Reshaping a nanobody against an IS200-like transposase domain

The target is a transposase IS200-like domain-containing protein from the Parcubacteria group.

Target sequence: MYPQLKNRKKILWQKHDYSSCGFYFVTICIQNMECVFGDVKNGKMILNVYGEIVKKCWINIPRHFKHVQLDEFVVMPNHIHGIINMQRDVGNADLRSLRTNDRTKMKLPKIIHGFKSSVTRIVRQTHNDYTFAWQRSFYDHIIRNDADLQRIRKYIKNNPKNTA

Starting nanobody, numbered sequentially along the chain: QVQLQESGGGLVQAGGSLRLSCTASGRTGALLVSGWFRQAPGKEREFVATVSKILGSTDYADSVKGRFTISRDNAKNTVYLQMNSLKPEDTAVYYCAASFRLSARRLGEFQYWGQGTQVTVSS

Computed backbone of the complex, before any changes:
């Protein structure tokens, strides 16, 4: 095993210093893991009206943020999994890429916070539900290779079947 | 809402083996990393091992590498720690932990913890 800070995190950071570019697996959870988006029945996720709001807001992410592509996505009763492909801005690559990486390093949180805010606003406005609350923050993981991407895609597609 | 229940601790002679189990119950669907930490008297809680549900990758503290093996039975929501070639230095309370992260190693990355199980290795 590698020494402390020379271990996997340092190697990953150095080898993939595109911290804002690439495929990110995200998990976004409801406060206290309350089941508010619907139910799983016979291995299938049946969305309720809140689940439909979440789905619409997720699909609309690229309308609000340029250079973002959506990959696999699932709404579960108390959480969401998704893959977001964050693409590099067009321009002079070498110097501008380093500066873009610094700013784009913050882009994923802005995307997720914007998404969470949109869902919360619509729930409050259309259903007068002020008890709806997300967990603070979210969980993310940069996907390092195609094999892991395929495993994560498969997990997302099969998630409703696996929660029984 | 999520409960982690450890079992398999006990007293064993140096050189012996034990297998710890940890079963997760409740709303576990978003938990993606299972792990073990340990705390000896007077010491800080320290990392032992983790396994990623999706990626299958494992990670071990240097002090246990080659002697301990972590594995997971996804159908049973159970994680195991096989501890071989036990040493008196392995004496500690062992804690099961679970994380929403796809990869985790540090204490603050784990959201749920078990009550702990005592492992005592006599010389």
């Amino acid at each position: 095993m590698y020494p402390q800070l020379k271990n996997r995190k340092k190697i990953l950071w150095q080898k993939h210093d595109y911290s804002s570019c690439g495929f990110y697996f995200v998990t976004i959870c409801i406060q206290n893991m309350e089941c508010v988006f619907g139910d799983v029945k016979n291995g299938k996720m049946i969305l309720n009206v809140y689940g439909e709001i979440v789905k619409k807001c997720w699909i609309n992410i690229p309308r609000h943020f340029k250079h973002v592509q959506l990959d696999e996505f699932v709404v579960m009763p108390n959480h969401i999994h998704g893959i977001i492909n964050m693409q590099r801005d067009v321009g002079n690559a070498d110097l501008r890429s380093l500066r873009t990486n610094d700013r784009t390093k913050m882009k994923l949180p802005k995307i997720i916070h914007g998404f969470k805010s949109s869902v919360t606003r619509i729930v409050r406005q259309t259903h007068n539900d002020y008890t709806f609350a997300w967990q603070r923050s979210f969980y993310d993981h940069i996907i390092r290779n195609d094999a892991d991407l395929q495993r994560i895609r498969k997990y997302i597609k099969n998630n409703p079947k696996n929660t029984a | 809402q999520v409960q982690l229940q450890e079992s398999g601790g006990g007293l064993v002679q140096a050189g012996g083996s034990l297998r710890l189990s940890c079963t997760a119950s409740g709303r576990t669907g978003a938990l993606l990393v299972s792990g073990w930490f340990r705390q000896a008297p007077g010491k800080e809680r320290e990392f032992v091992a983790t396994v990623s549900k999706i990626l299958g990758s494992t990670d071990y503290a240097d002090s246990v590498k080659g002697r301990f093996t972590i594995s997971r039975d996804n159908a049973k929501n159970t994680v195991y720690l096989q501890m071989n070639s036990l040493k008196p230095e392995d004496t500690a309370v062992y804690y099961c932990a679970a994380s929403f992260r796809l990869s985790a190693r540090r204490l603050g990355e784990f959201q749920y913890w078990g009550q702990g199980t005592q492992v005592t290795v006599s010389s």

All structures and effects on binding here are computed predictions, presumably reasonable but not measured.

1. The first variant makes two replacements in the binder, G29L in CDR1 and Q111N in CDR3. The Gly29 backbone hydrogen-bonds to target Tyr155, while Gln111 only grazes target Tyr139. The pair is predicted to stabilize the complex and becomes the parent, the design on which further variants are built. Leu29 rests against target Thr163, and Asn111 hydrogen-bonds to Tyr139. The shorter amide may be better placed, though either replacement could be responsible.

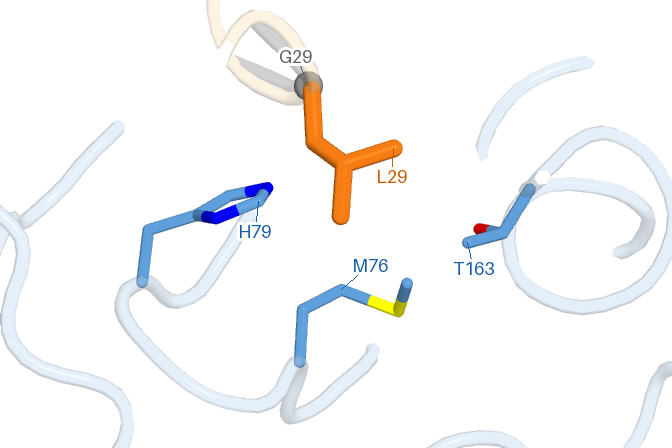
G29L beside target Met76, His79 and Thr163, with the old side chain gray, the new one orange and target residues blue. Dashes in these pictures mark polar contacts in a single prediction; the discussion ignores those that don't recur across predictions.

2. L29I alters the contact with target Thr163, and L55E replaces a CDR2 leucine lying against target helix residues Asp148 and Ile152. Strong destabilization is predicted, so the parent stays. No reliable binding geometry emerges, but a carboxylate would plausibly be unwelcome between an aspartate and a hydrophobic side chain.

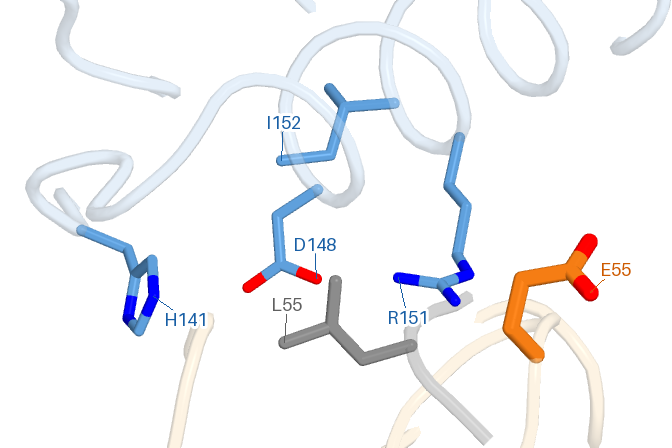
L55E, overlaid on the parent's pose, near target Asp148, Arg151 and Ile152.

3. L29G removes the side chain touching target Thr163, and S103G removes a CDR3 hydroxyl from a residue that brushes target His141. Predicted stability is essentially unchanged, and the parent is kept. Both glycines make only marginal contact. However, binder Leu55 reaches target Arg151, binder Arg101 forms a salt bridge with target Asp140, and the backbone of binder Leu102 hydrogen-bonds to His141. These gains may offset the lost packing.

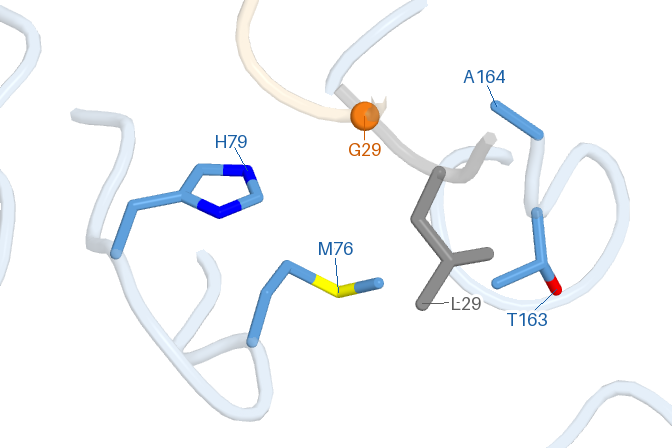
L29G near target Met76, His79, Thr163 and Ala164.

4. L55S changes the leucine on target Asp148 and Ile152, while F100M changes the CDR3 ring against target Met33 and Tyr139. This variant is predicted to destabilize the complex greatly and is dropped. Its placement is uncertain, but giving up hydrophobic bulk in both loops is a likely cost.

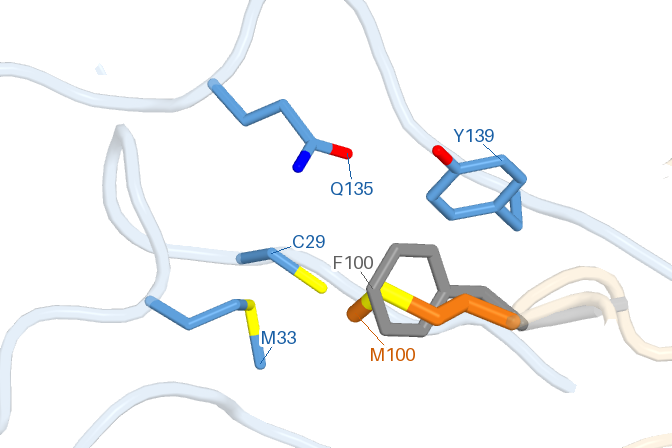
F100M, overlaid on the parent's pose, near target Cys29, Met33 and Tyr139.

5. A30V enlarges a CDR1 residue touching target His79, and L55F enlarges the one on target Asp148 and Ile152. Together they are predicted to destabilize the complex, and neither is kept. Val30 adds contact with target Met33 and Phe55 with target Arg151, but binder Arg27 loses its hold on Met33 and its salt bridge to target Glu34. Valine may crowd out a more valuable neighbor.

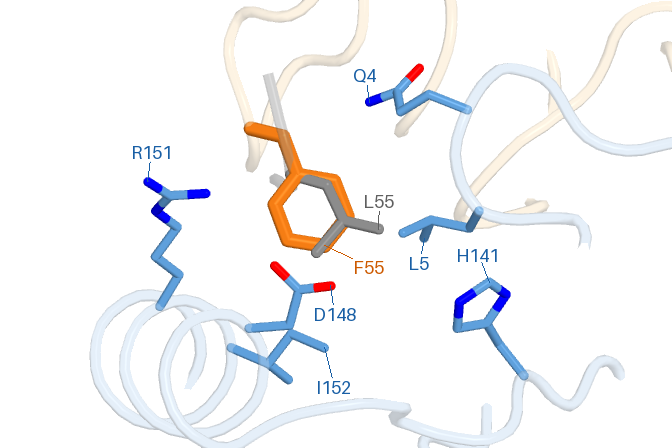
L55F among target His141, Asp148, Arg151 and Ile152.

6. L55Y again changes the contact with target Asp148 and Ile152, now with Y112W at a CDR3 residue that skims target Met33. The prediction is a large destabilization, leaving the parent in place. The bigger rings may fit poorly, although there is no dependable pose to show this.

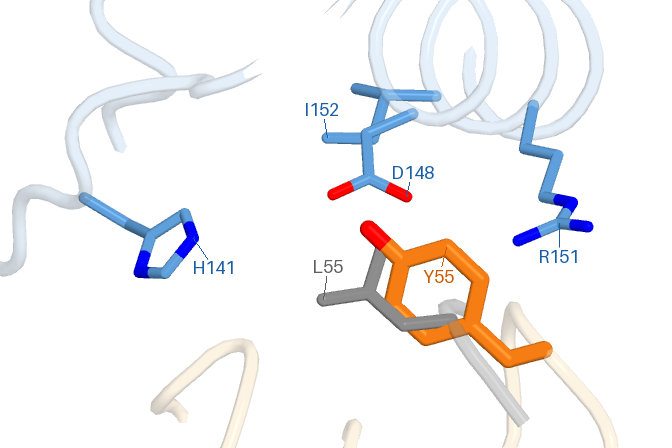
L55Y with target His141, Asp148, Arg151 and Ile152.

7. L32F replaces a CDR1 leucine nestled against target Phe25 and Tyr155, and N111W replaces the hydrogen-bond partner of target Tyr139. The combination is predicted to destabilize the complex severely and is set aside. The binder cannot be placed with confidence; excess bulk or loss of the amide could be the cause.

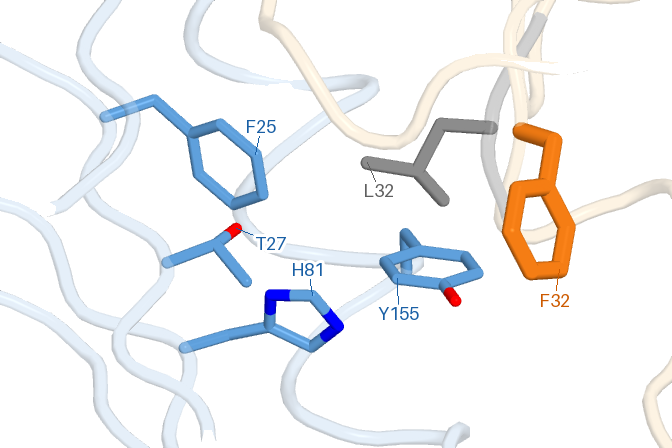
L32F, overlaid on the parent's pose, near target Phe25, Thr27, His81 and Tyr155.

8. R27Q is paired with Y112W. In CDR1, Arg27 lies against target Met33, hydrogen-bonds to its backbone and pairs with target Glu34, whereas Tyr112 hardly reaches Met33. Marked destabilization is predicted, and the parent stands. Gln27 hydrogen-bonds to target Asn78 instead, and Trp112 remains peripheral. Losing arginine's charge and reach is the likelier explanation, though the tryptophan may contribute.

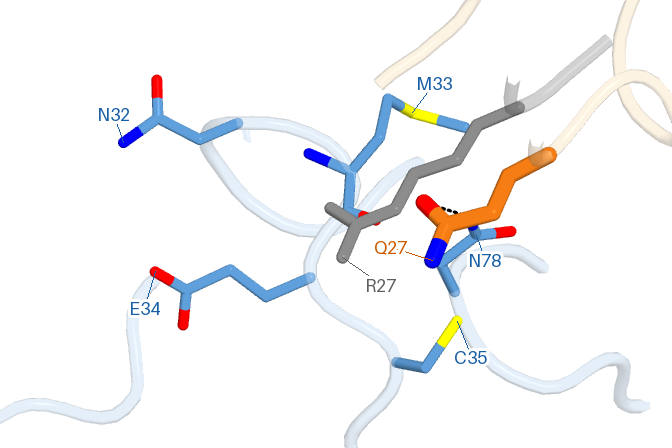
R27Q near target Met33, Glu34 and Asn78.

9. L29G and S103G return, joined by V33S in CDR1. Leu29 touches target Thr163, Ser103 brushes target His141, and Val33 has no lasting target contact. This set is predicted to stabilize the complex and becomes the parent. Binder Leu55 gains target Arg151, and binder Arg101 engages both the carboxylate and backbone of target Asp140. Only V33S distinguishes this from variant 3, so it earns the credit in this background. Ser33 makes no steady contact either, which suggests an effect on loop shape.

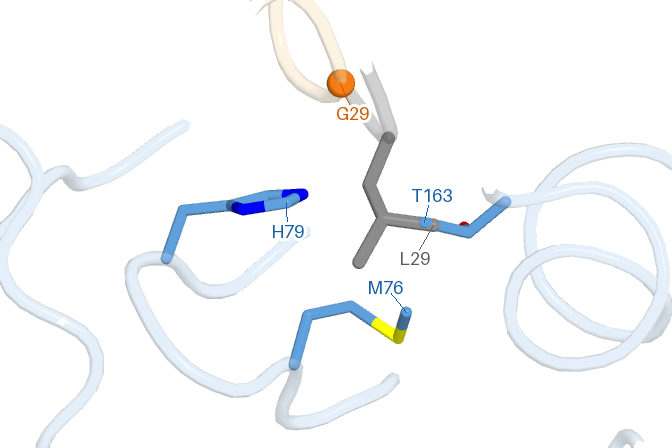
L29G with target Met76, His79 and Thr163.

10. S52D in CDR2 and L107E in CDR3 put acids at positions with no persistent target contact. They are predicted to stabilize the complex, and both are carried forward. Neither acid finds a steady partner, and binder Ile54 loses its packing against target Arg151, so the contacts do not explain the gain.

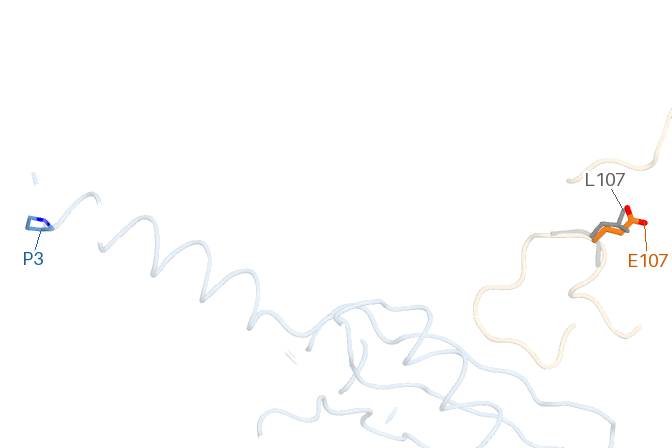
L107E and target Pro3.

11. G29A changes a glycine lightly touching target His79 and Tyr155, and A30S changes the alanine resting on His79. The variant is predicted to destabilize the complex and is discarded. The Ala29 backbone hydrogen-bonds to Tyr155, and Ser30 still meets His79. The contacts show no obvious loss, though partly burying a hydroxyl may be costly.

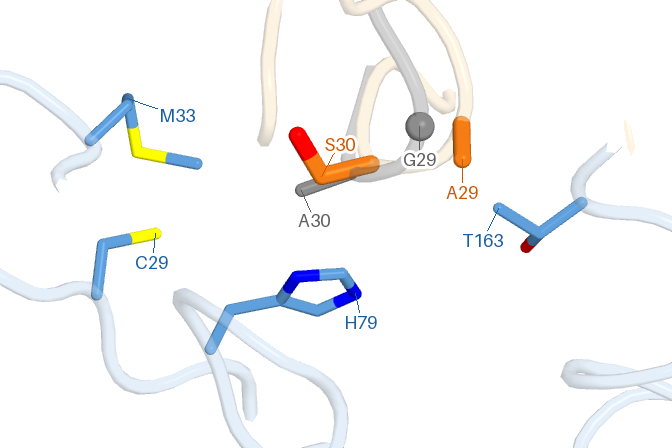
A30S and G29A near target Cys29, Met33, His79 and Thr163.

12. L32S shrinks the leucine on target Phe25 and Tyr155, while R101N replaces the CDR3 arginine that lies along target Tyr139 and bonds to target Asp140. A large destabilization is predicted, so the parent is retained. Ser32 keeps only Tyr155, and Asn101 trades Asp140 for target Thr27. The binder shifts, pulling its Arg27 off target Met33 and its Ala30 off target His79. One or both replaced side chains probably help fix its orientation.

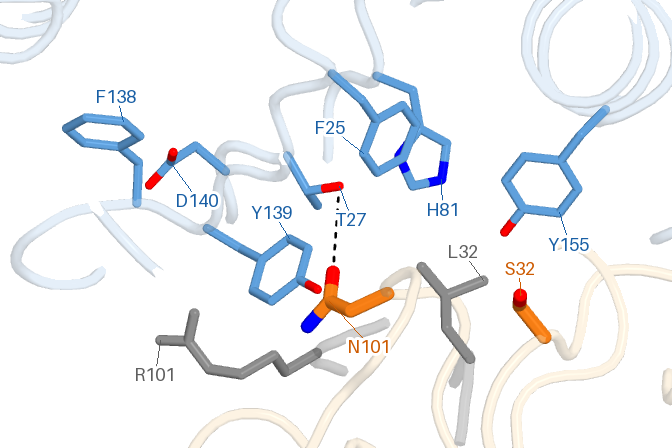
R101N and L32S among target Phe25, Thr27, Tyr139, Asp140 and Tyr155.

13. L55F, R101G and F110Y come together. Leu55 covers target Asp148, Arg151 and Ile152, Arg101 holds target Tyr139 and Asp140, and Phe110 in CDR3 has no regular target partner. They are predicted to destabilize the complex sharply, and none is kept. Phe55 retains leucine's partners and Tyr110 gains none, but Gly101 loses Asp140, and binder Leu102 loses its bond to target His141 and its packing on Ile152. Removing the arginine probably loosens this stretch of CDR3.

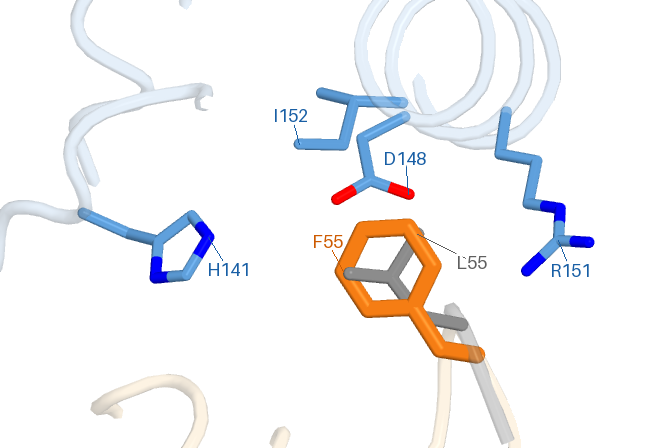
L55F beside target His141, Asp148, Arg151 and Ile152.

14. G29K adds a long side chain where glycine grazes target His79 and Tyr155, and F100Y adds a hydroxyl to the ring on target Cys29, Met33 and Tyr139. Predicted to stabilize the complex, this variant becomes the parent. Lys29 lies against target Met76 and Asn159 and hydrogen-bonds to the target backbone at Asn159 and Asn162. Binder Lys53 also bonds to the backbone of target Ala164. Since Tyr100 keeps the same partners, lysine's reach seems the likelier cause, though it is not tested alone.

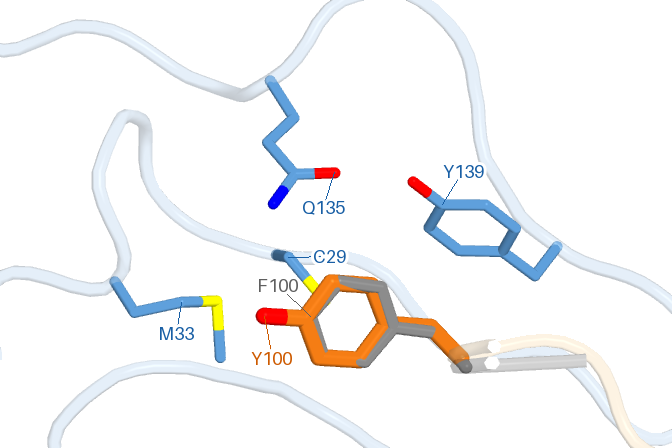
F100Y near target Cys29, Met33, Gln135 and Tyr139.

15. K29Q, L32N and L55I alter the lysine reaching target Met76, Asn159 and Asn162, the leucine on target Phe25 and Tyr155, and the leucine on target Asp148, Arg151 and Ile152. Heavy destabilization is predicted, and the parent remains. Gln29 offers just a backbone hydrogen bond to Tyr155, Asn32 scarcely meets the aromatic rings, and Ile55 keeps only Asp148. Binder Lys53 also releases target Ala164. The cost is probably shared among these losses.

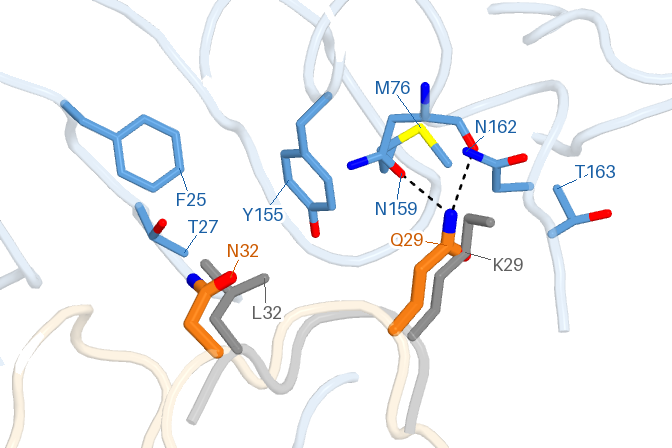
K29Q and L32N near target Phe25, Met76, Tyr155, Asn159 and Asn162.

16. I54Y enlarges a CDR2 residue seated against target Phe25, Ile152 and Tyr155, while N111L removes the amide bonded to target Tyr139. The pair is predicted to destabilize the complex greatly and is not adopted. No trustworthy pose results, so crowding at position 54 and the lost hydrogen bond remain only possible reasons.

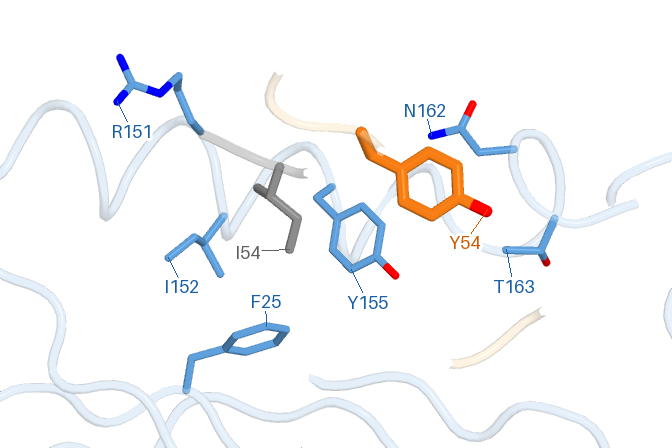
I54Y among target Phe25, Arg151, Ile152 and Tyr155.

The best design overall is variant 14, which differs from the start by G29K, V33S, S52D, F100Y, S103G, L107E and Q111N. It is predicted to form a far more stable complex, and its interface is modelled with confidence.

Final sequence: QVQLQESGGGLVQAGGSLRLSCTASGRTKALLSSGWFRQAPGKEREFVATVDKILGSTDYADSVKGRFTISRDNAKNTVYLQMNSLKPEDTAVYYCAASYRLGARREGEFNYWGQGTQVTVSS

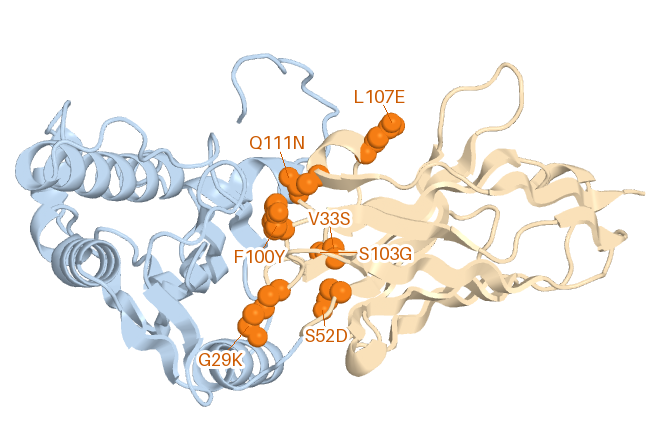
The final complex, with the target pale blue, the binder pale orange and side chains that differ from the start as orange spheres.

Against this target, the predictions favor medium-sized aliphatic side chains, binder Leu32, Ile54, Leu55 and Leu102, over target Phe25 and the helix bearing Ile152 and Tyr155. They also favor a small Ala30 against target His79 and an aromatic ring at binder position 100 against target Cys29, Met33 and Tyr139. Long basic side chains supply the polar anchors: binder Arg27 for target Glu34, Arg101 for target Asp140, and Lys29 and Lys53 for the target's C-terminal backbone. Binder Asn111 adds a hydrogen bond to target Tyr139, and binder Ser33 appears to help indirectly.

The predictions argue against removing either anchoring arginine, or making binder positions 32 and 55 polar, or placing aromatic rings at 32, 54 or 55. Because these replacements always come with others, each preference is an inference rather than an isolated effect.